Reshaping a helical minibinder against a DUF493 domain protein

A tryptophan on a beta strand is the landmark of this site on a DUF493 domain-containing protein from an unclassified bacterium. The binder facing it is a helical miniprotein of 92 residues. Nothing here was measured at the bench: all structures and outcomes are computed predictions.

Target sequence: MTMAASKNQKPTIEYPCPWAFKVIGREEAAVCRAIDQCLADCLADGADGAGGGAERGARITVGRTSSGGKYVSVNLELRVDSEQERNALFQALANRPEVRIVI

Starting binder: QRNFSRRYARFMLIKQAAFAAVDRFLENDGDDDEGFAEALREIYQIIAQNAADSDGNRRLYRRLARQAERRLEQHDFRVLYEEELRKQWLNQ

Predicted complex (target, then binder):
Amino acid sequence: MTMAASKNQKPTIEYPCPWAFKVIGREEAAVCRAIDQCLADCLADGADGAGGGAERGARITVGRTSSGGKYVSVNLELRVDSEQERNALFQALANRPEVRIVI
Amino acid sequence: QRNFSRRYARFMLIKQAAFAAVDRFLENDGDDDEGFAEALREIYQIIAQNAADSDGNRRLYRRLARQAERRLEQHDFRVLYEEELRKQWLNQ
Repeated sequence: MTMAASKNQKPTIEYPCPWAFKVIGREEAAVCRAIDQCLADCLADGADGAGGGAERGARITVGRTSSGGKYVSVNLELRVDSEQERNALFQALANRPEVRIVI
Repeated sequence: QRNFSRRYARFMLIKQAAFAAVDRFLENDGDDDEGFAEALREIYQIIAQNAADSDGNRRLYRRLARQAERRLEQHDFRVLYEEELRKQWLNQ
């Protein structure tokens, strides 16, 4: 049984900050399109919403393909401006059918 | 070039090691669904234990770890994670 850790403080992240997601799915192009849509939907970049992640410096790079070709990993790096923004983006990515896993 | 807190830096180093270990696992064993589920459980637990900013983030990763746990087999993901963590530490 774990003693209560009520006096321990969790580390605090100061925003804005760089953040990284690893996004895993079956098809690279579909995963990348899903990421772009999530960036557009979750980031309040202006009235038009054009290029949703552009103002956050979003970079999408392909990671690895699994040994049998079943999965691909894609990296997303960007500036996040709040915990709420980060968590909304995580949730949107995790809800995409093209996305098997978000870390 | 903002200087970020030591806590943020440590959390990001842990995440980078986990991401690199995931990539190595995918290259070696990634099409084995049982092994991948175990690796995910360990990844989510590592991240949850080191979550930097909120109980919500911790609860999310603990839930994901429990979902992965239902498919468990033994796996060596921890070894890959420790190797990548060591590499990230040496590059500082």

Initially, the binder's first helix lies along the target strand that runs from Trp19 to Lys22, its second helix meets target Ile101 and Ile103, and its third reaches target Phe90. Each design is compared with the current lead, the best binder so far. Swaps always refer to binder positions.

The first design, S5R, is predicted to be very damaging. Binder Ser5, in an early loop, only grazes target Thr12, and arginine finds no lasting partner. Nearby, binder Phe4 loses its hold on target Cys17 and Pro18, and binder Tyr8 comes away from target Trp19. The long, charged side chain may unsettle these aromatic neighbours.

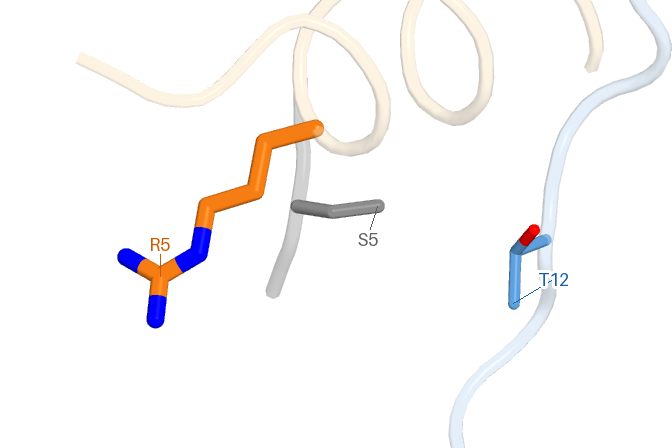
S5R beside target Thr12, with the old side chain in gray, the new one in orange and target residues in blue. In every panel, a dashed line is a polar contact in that particular model; a bond that most other predictions lack is treated as absent in the text.

With D23L and A52W together, predicted affinity falls sharply, and the model cannot place the binder reliably. In the first helix, Asp23 had formed a salt bridge with target Lys22, hydrogen-bonded to Ser73 and rested against Arg64. Leucine can supply neither charge nor a side-chain hydrogen bond. Tryptophan, meanwhile, adds considerable bulk where the binder's Ala52 had touched target Ile13. Either swap could be responsible.

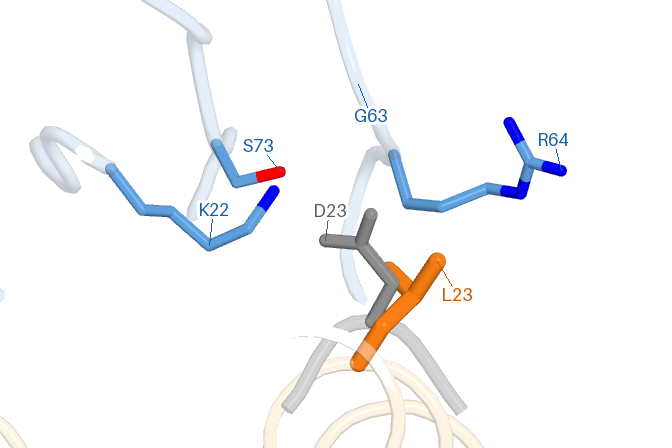
D23L, laid onto the earlier design's pose, with target Lys22, Arg64 and Ser73.

R71L, in the third helix, is inferior by the score. Binder Arg71 only brushes target Arg100 at this stage, and leucine makes no persistent contact. So faint an interaction does little to explain the decline, and the starting binder remains the current lead.

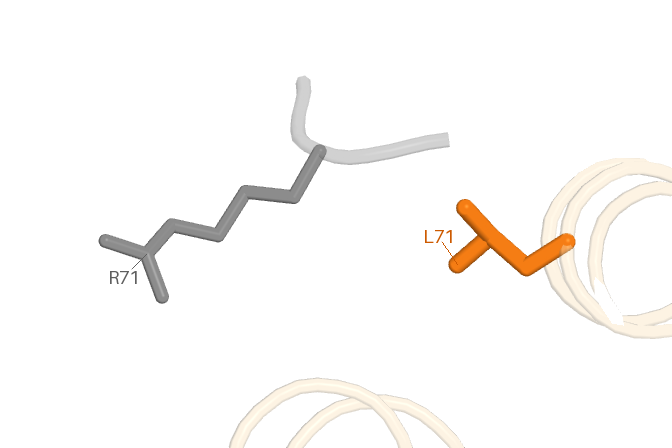
R71L, with the old binder laid onto the new pose and no target residue near enough to draw.

N57L is predicted to be highly advantageous. Asn57, in the binder's third helix, had only skimmed target Arg86 and Asn87, whereas leucine settles against Trp19 and Arg86. An indole ring and the hydrocarbon stem of an arginine both make good neighbours for a nonpolar side chain, which probably outweighs the lost hydrogen bond between binder Ser54 and target Glu83. This design becomes the current lead.

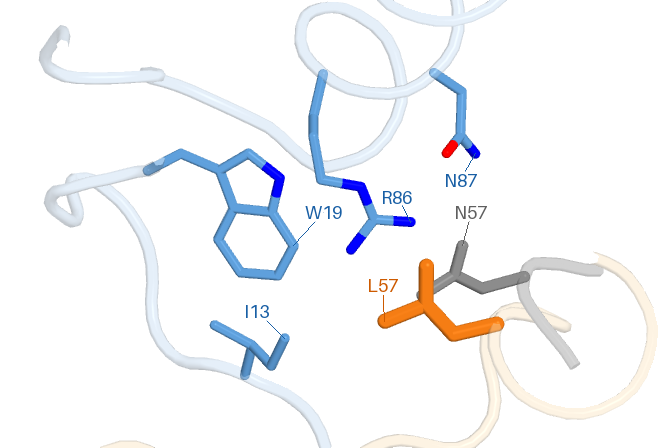
N57L among target Ile13, Trp19, Arg86 and Asn87.

R71W is predicted to bind much more weakly. In the current lead, binder Arg71 hydrogen-bonds to the backbone of target Ala94 and Arg100. Tryptophan gives up these bonds and leans on target Tyr71 and Arg100 instead. The binder moves and picks up contacts elsewhere, but its Leu26 loses a backbone bond to target Ser67, and its Tyr44 leaves target Val102 and Ile103. Nonpolar bulk seems a poor substitute for arginine's hydrogen-bond donors.

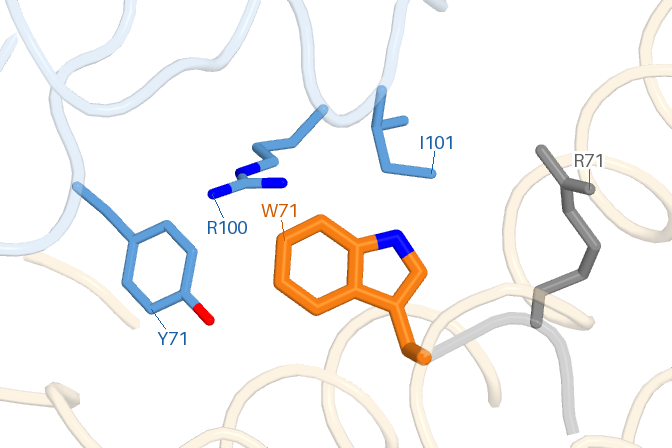
R71W with target Tyr71, Arg100 and Ile101, the old binder laid onto the new pose.

The pair A68R and R71D is far inferior by the score. Binder Ala68 had lightly touched target Ile101, and neither new side chain engages the target steadily. Aspartate is short and cannot donate hydrogen bonds to backbone carbonyls as arginine can. The binder is displaced, with its Leu57 parting from target Trp19. The result fits a preference for arginine at 71, although A68R may share the blame.

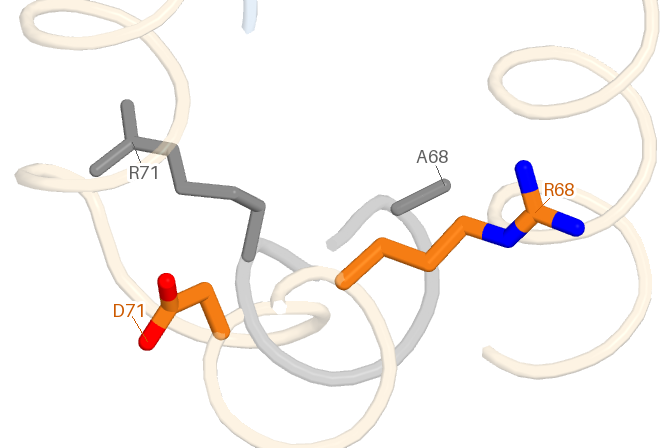
R71D and A68R, with the old binder laid onto the new pose and no target residue within drawing range.

Combining L40R with H75W makes predicted affinity fall steeply. Leu40, in the binder's second helix, lies against target Ile101. Arginine keeps that contact but brings a positive charge close to target Arg100, a likely source of repulsion. The binder's loop residue His75 had been in marginal contact with target Pro97 and Arg100, and tryptophan finds no stable place there. The two effects cannot be separated.

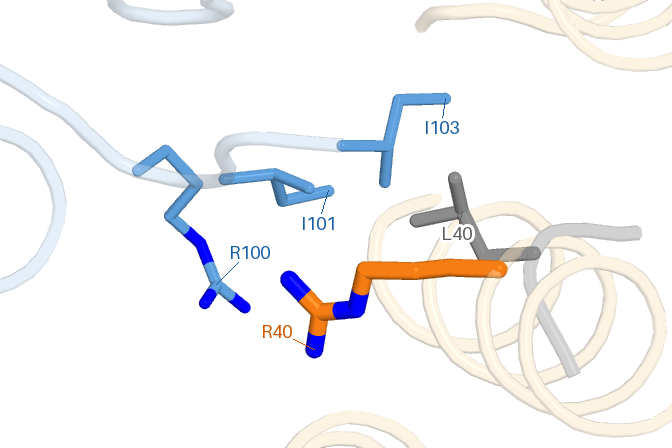
L40R next to target Arg100, Ile101 and Ile103.

F19Y with Q67E is predicted to bind more tightly. Phe19, in the binder's first helix, sits against target Ala20, Phe21, Lys22 and Ile103. Tyrosine preserves all of this and adds hydrogen bonds to the backbone of Ala20, Lys22 and Ile103. Binder position 67 stays clear of the target with either side chain. Elsewhere, binder Asp31 gains a bond to target Ser67, and binder Asp33 now nestles against target Tyr71. The new hydroxyl is a plausible cause, though neither swap is tested alone. Both are carried into the current lead.

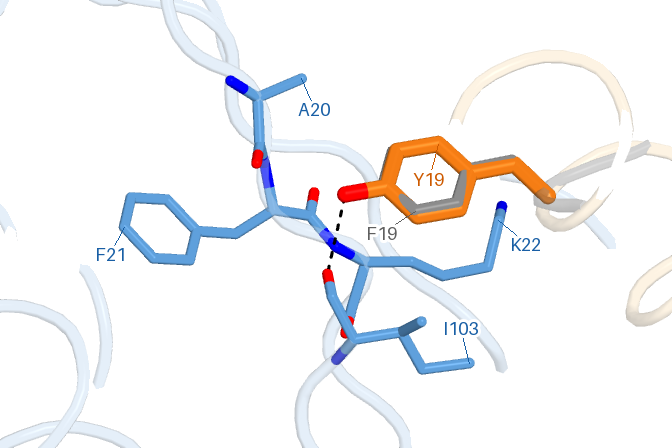
F19Y with target Ala20, Phe21, Lys22 and Ile103.

Q16M plus D55Y is predicted to be severely damaging, and no trustworthy binding arrangement emerges. Binder Gln16 had only glanced off target Ala20, while Asp55, in a binder loop, had no regular partner. Both swaps make polar positions more hydrophobic, but the earlier contacts do not account for so large an effect.

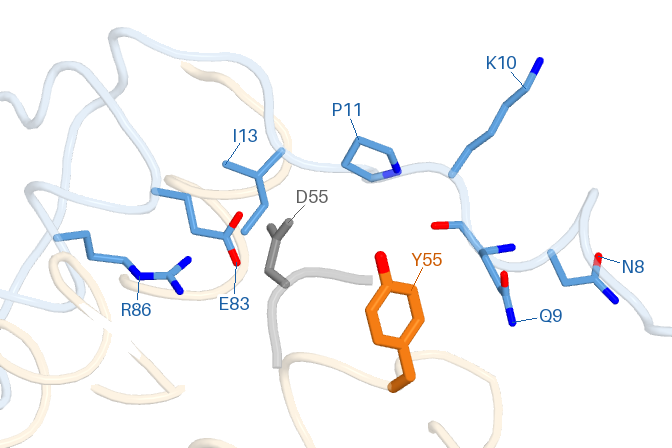
D55Y, laid onto the earlier design's pose, near target Pro11, Ile13, Glu83 and Arg86.

For L64I with D76Q, predicted affinity drops a long way. Leu64, in the binder's third helix, rests on target Phe90, and isoleucine loses that contact. Although the two are isomers, isoleucine branches closer to the backbone, which may limit its reach and suits a helix less well. Gln76 also loses the faint contact that binder Asp76 had with target Arg100 and removes a negative charge near it, so both swaps may contribute.

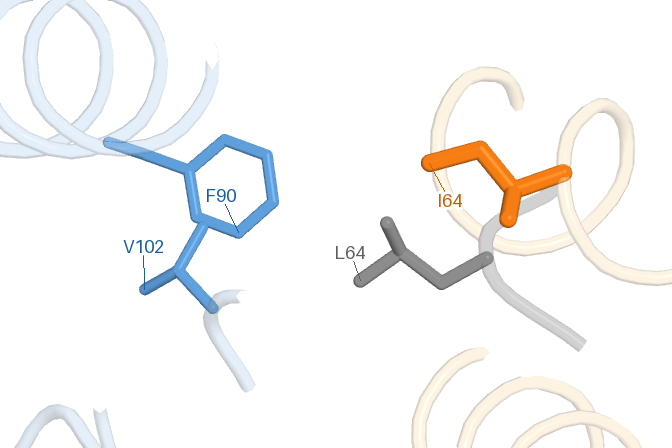
L64I beside target Phe90 and Val102.

The design carrying I14V and Y19Q is predicted to bind far more weakly. Binder position 14 has no lasting target contact before or after. Gln19 still hydrogen-bonds to the backbone of target Ala20 and Ile103, but loses the bond to Lys22 and the snug fit against Ala20 and Phe21. The binder repositions, and its Tyr8 leaves target Trp19. This suggests that the ring matters along with the polar tip, though I14V could play a part.

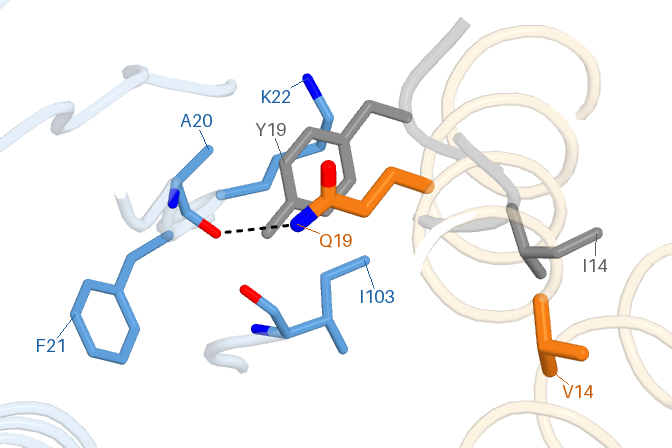
Y19Q and I14V, with target Ala20, Phe21, Lys22 and Ile103.

F11L is markedly inferior by the score. Phe11, in the binder's first helix, lies against target Trp19. Leucine keeps this contact and even reaches target Ile13, yet the binder slides, and its Asp23 and Asp31 lose hydrogen bonds to target Ser73 and Ser67. The flat aromatic ring may hold the helix in a position that serves these distant polar contacts.

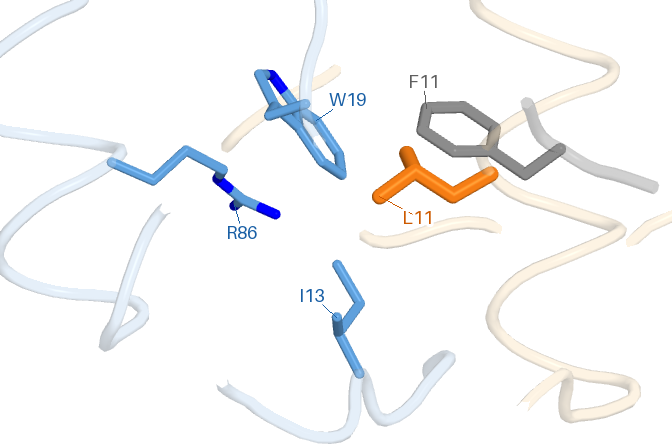
F11L among target Ile13, Trp19 and Arg86.

R63Q lowers predicted affinity greatly. Neither arginine nor glutamine at this position in the third helix engages the target consistently, so direct contacts offer no explanation. The binder nevertheless sits differently: its Asp33 loses the salt bridge to target Lys70, and its Asp31 the bond to target Ser67.

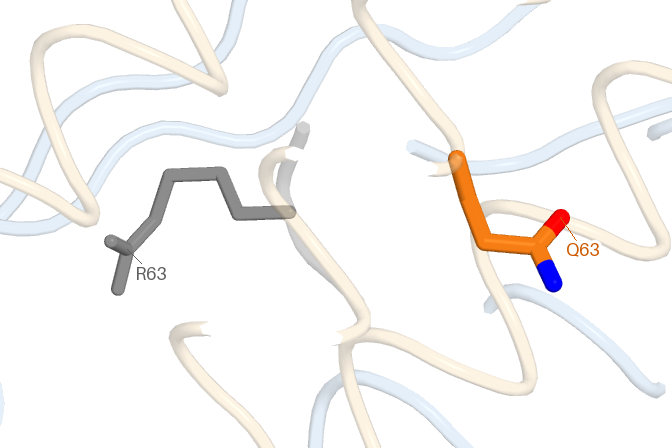
R63Q, with the old binder laid onto the new pose and no target residue close enough to show.

Together, L57R and R78D are predicted to be highly damaging. Arginine abandons the contacts that binder Leu57 made with target Trp19 and Arg86, while position 78, in the fourth helix, stays away from the target. The binder moves, and its Leu60 comes off target Phe90. R78D cannot be excluded as a cause, but the results with asparagine, leucine and arginine all fit a preference for a nonpolar residue at 57.

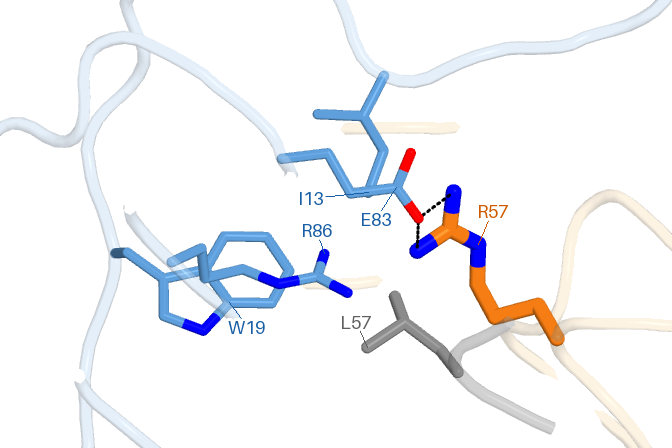
L57R with target Ile13, Trp19, Glu83 and Arg86.

With L26E and L72K, the binder is predicted to bind much more weakly, and its placement becomes uncertain. Binder Leu26 had lain against target Ser66 and shared a backbone hydrogen bond with Ser67. Binder Leu72 had nestled against target Tyr71 and Ile101, its backbone bonding to Arg100. Both swaps put a charge where leucine covered target surface, probably at a cost in lost hydration, and either might be decisive.

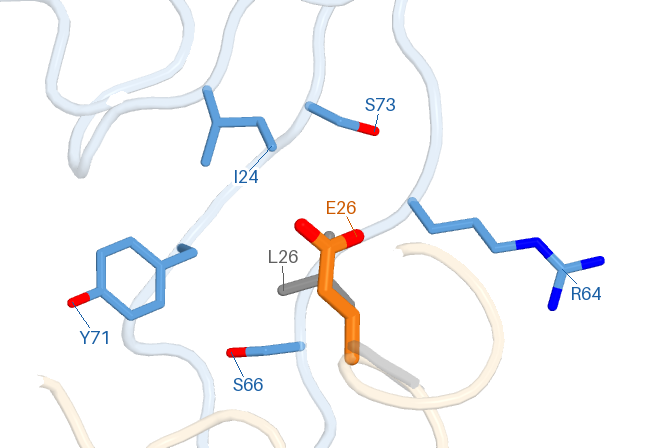
L26E near target Ile24, Arg64, Ser66 and Tyr71.

V22M brings a large fall in predicted affinity. Val22, in the binder's first helix, fits against target Lys22 and Ile103. Methionine retains both and extends to target Ile24, but binder Tyr61 loses target Ile103, and binder Arg71 loses a bond to the backbone of target Val99. The longer side chain may crowd an already filled space.

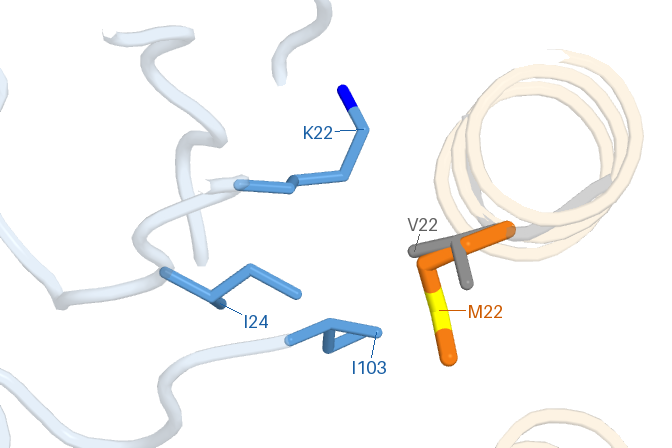
V22M with target Lys22, Ile24 and Ile103.

The best design overall carries N57L, F19Y and Q67E. It is far superior to the starting binder by the score, and its interface is modelled with confidence.

Final binder: QRNFSRRYARFMLIKQAAYAAVDRFLENDGDDDEGFAEALREIYQIIAQNAADSDGLRRLYRRLAREAERRLEQHDFRVLYEEELRKQWLNQ

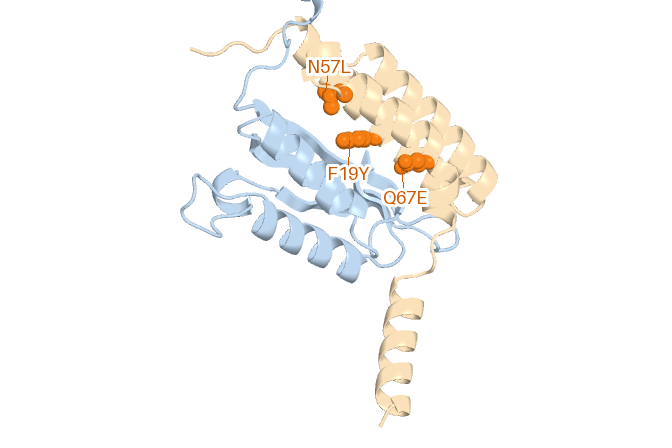
The whole final complex, with the target in pale blue, the binder in pale orange and side chains that differ from the start as orange spheres.

For this target, the predictions favor nonpolar cover around its Trp19, supplied by binder Tyr8, Phe11, Met12 and Leu57. The clearest evidence is for leucine over asparagine at 57 and phenylalanine over leucine at 11. The remaining hydrophobic surface appears to suit a compact valine at binder position 22, and leucines at 60 and 64 against target Phe90 and at 40 and 72 against target Ile101.

The target's exposed backbone seems to call for hydrogen-bond donors: tyrosine at binder position 19, whose ring also covers the strand, and arginine at 71. Binder Asp23, Glu27 and Asp33 answer the positive charges of target Lys22, Arg64 and Lys70, while binder Leu26 and Asp31 hold the target loop around Ser67. Several of these preferences rest on paired swaps or on contacts alone and are less certain.

The predictions argue against charges in place of the interface leucines, extra positive charge beside target Arg100, and added length at binder position 22. They also warn against treating binder positions with little target contact, such as 5 and 63, as free to change.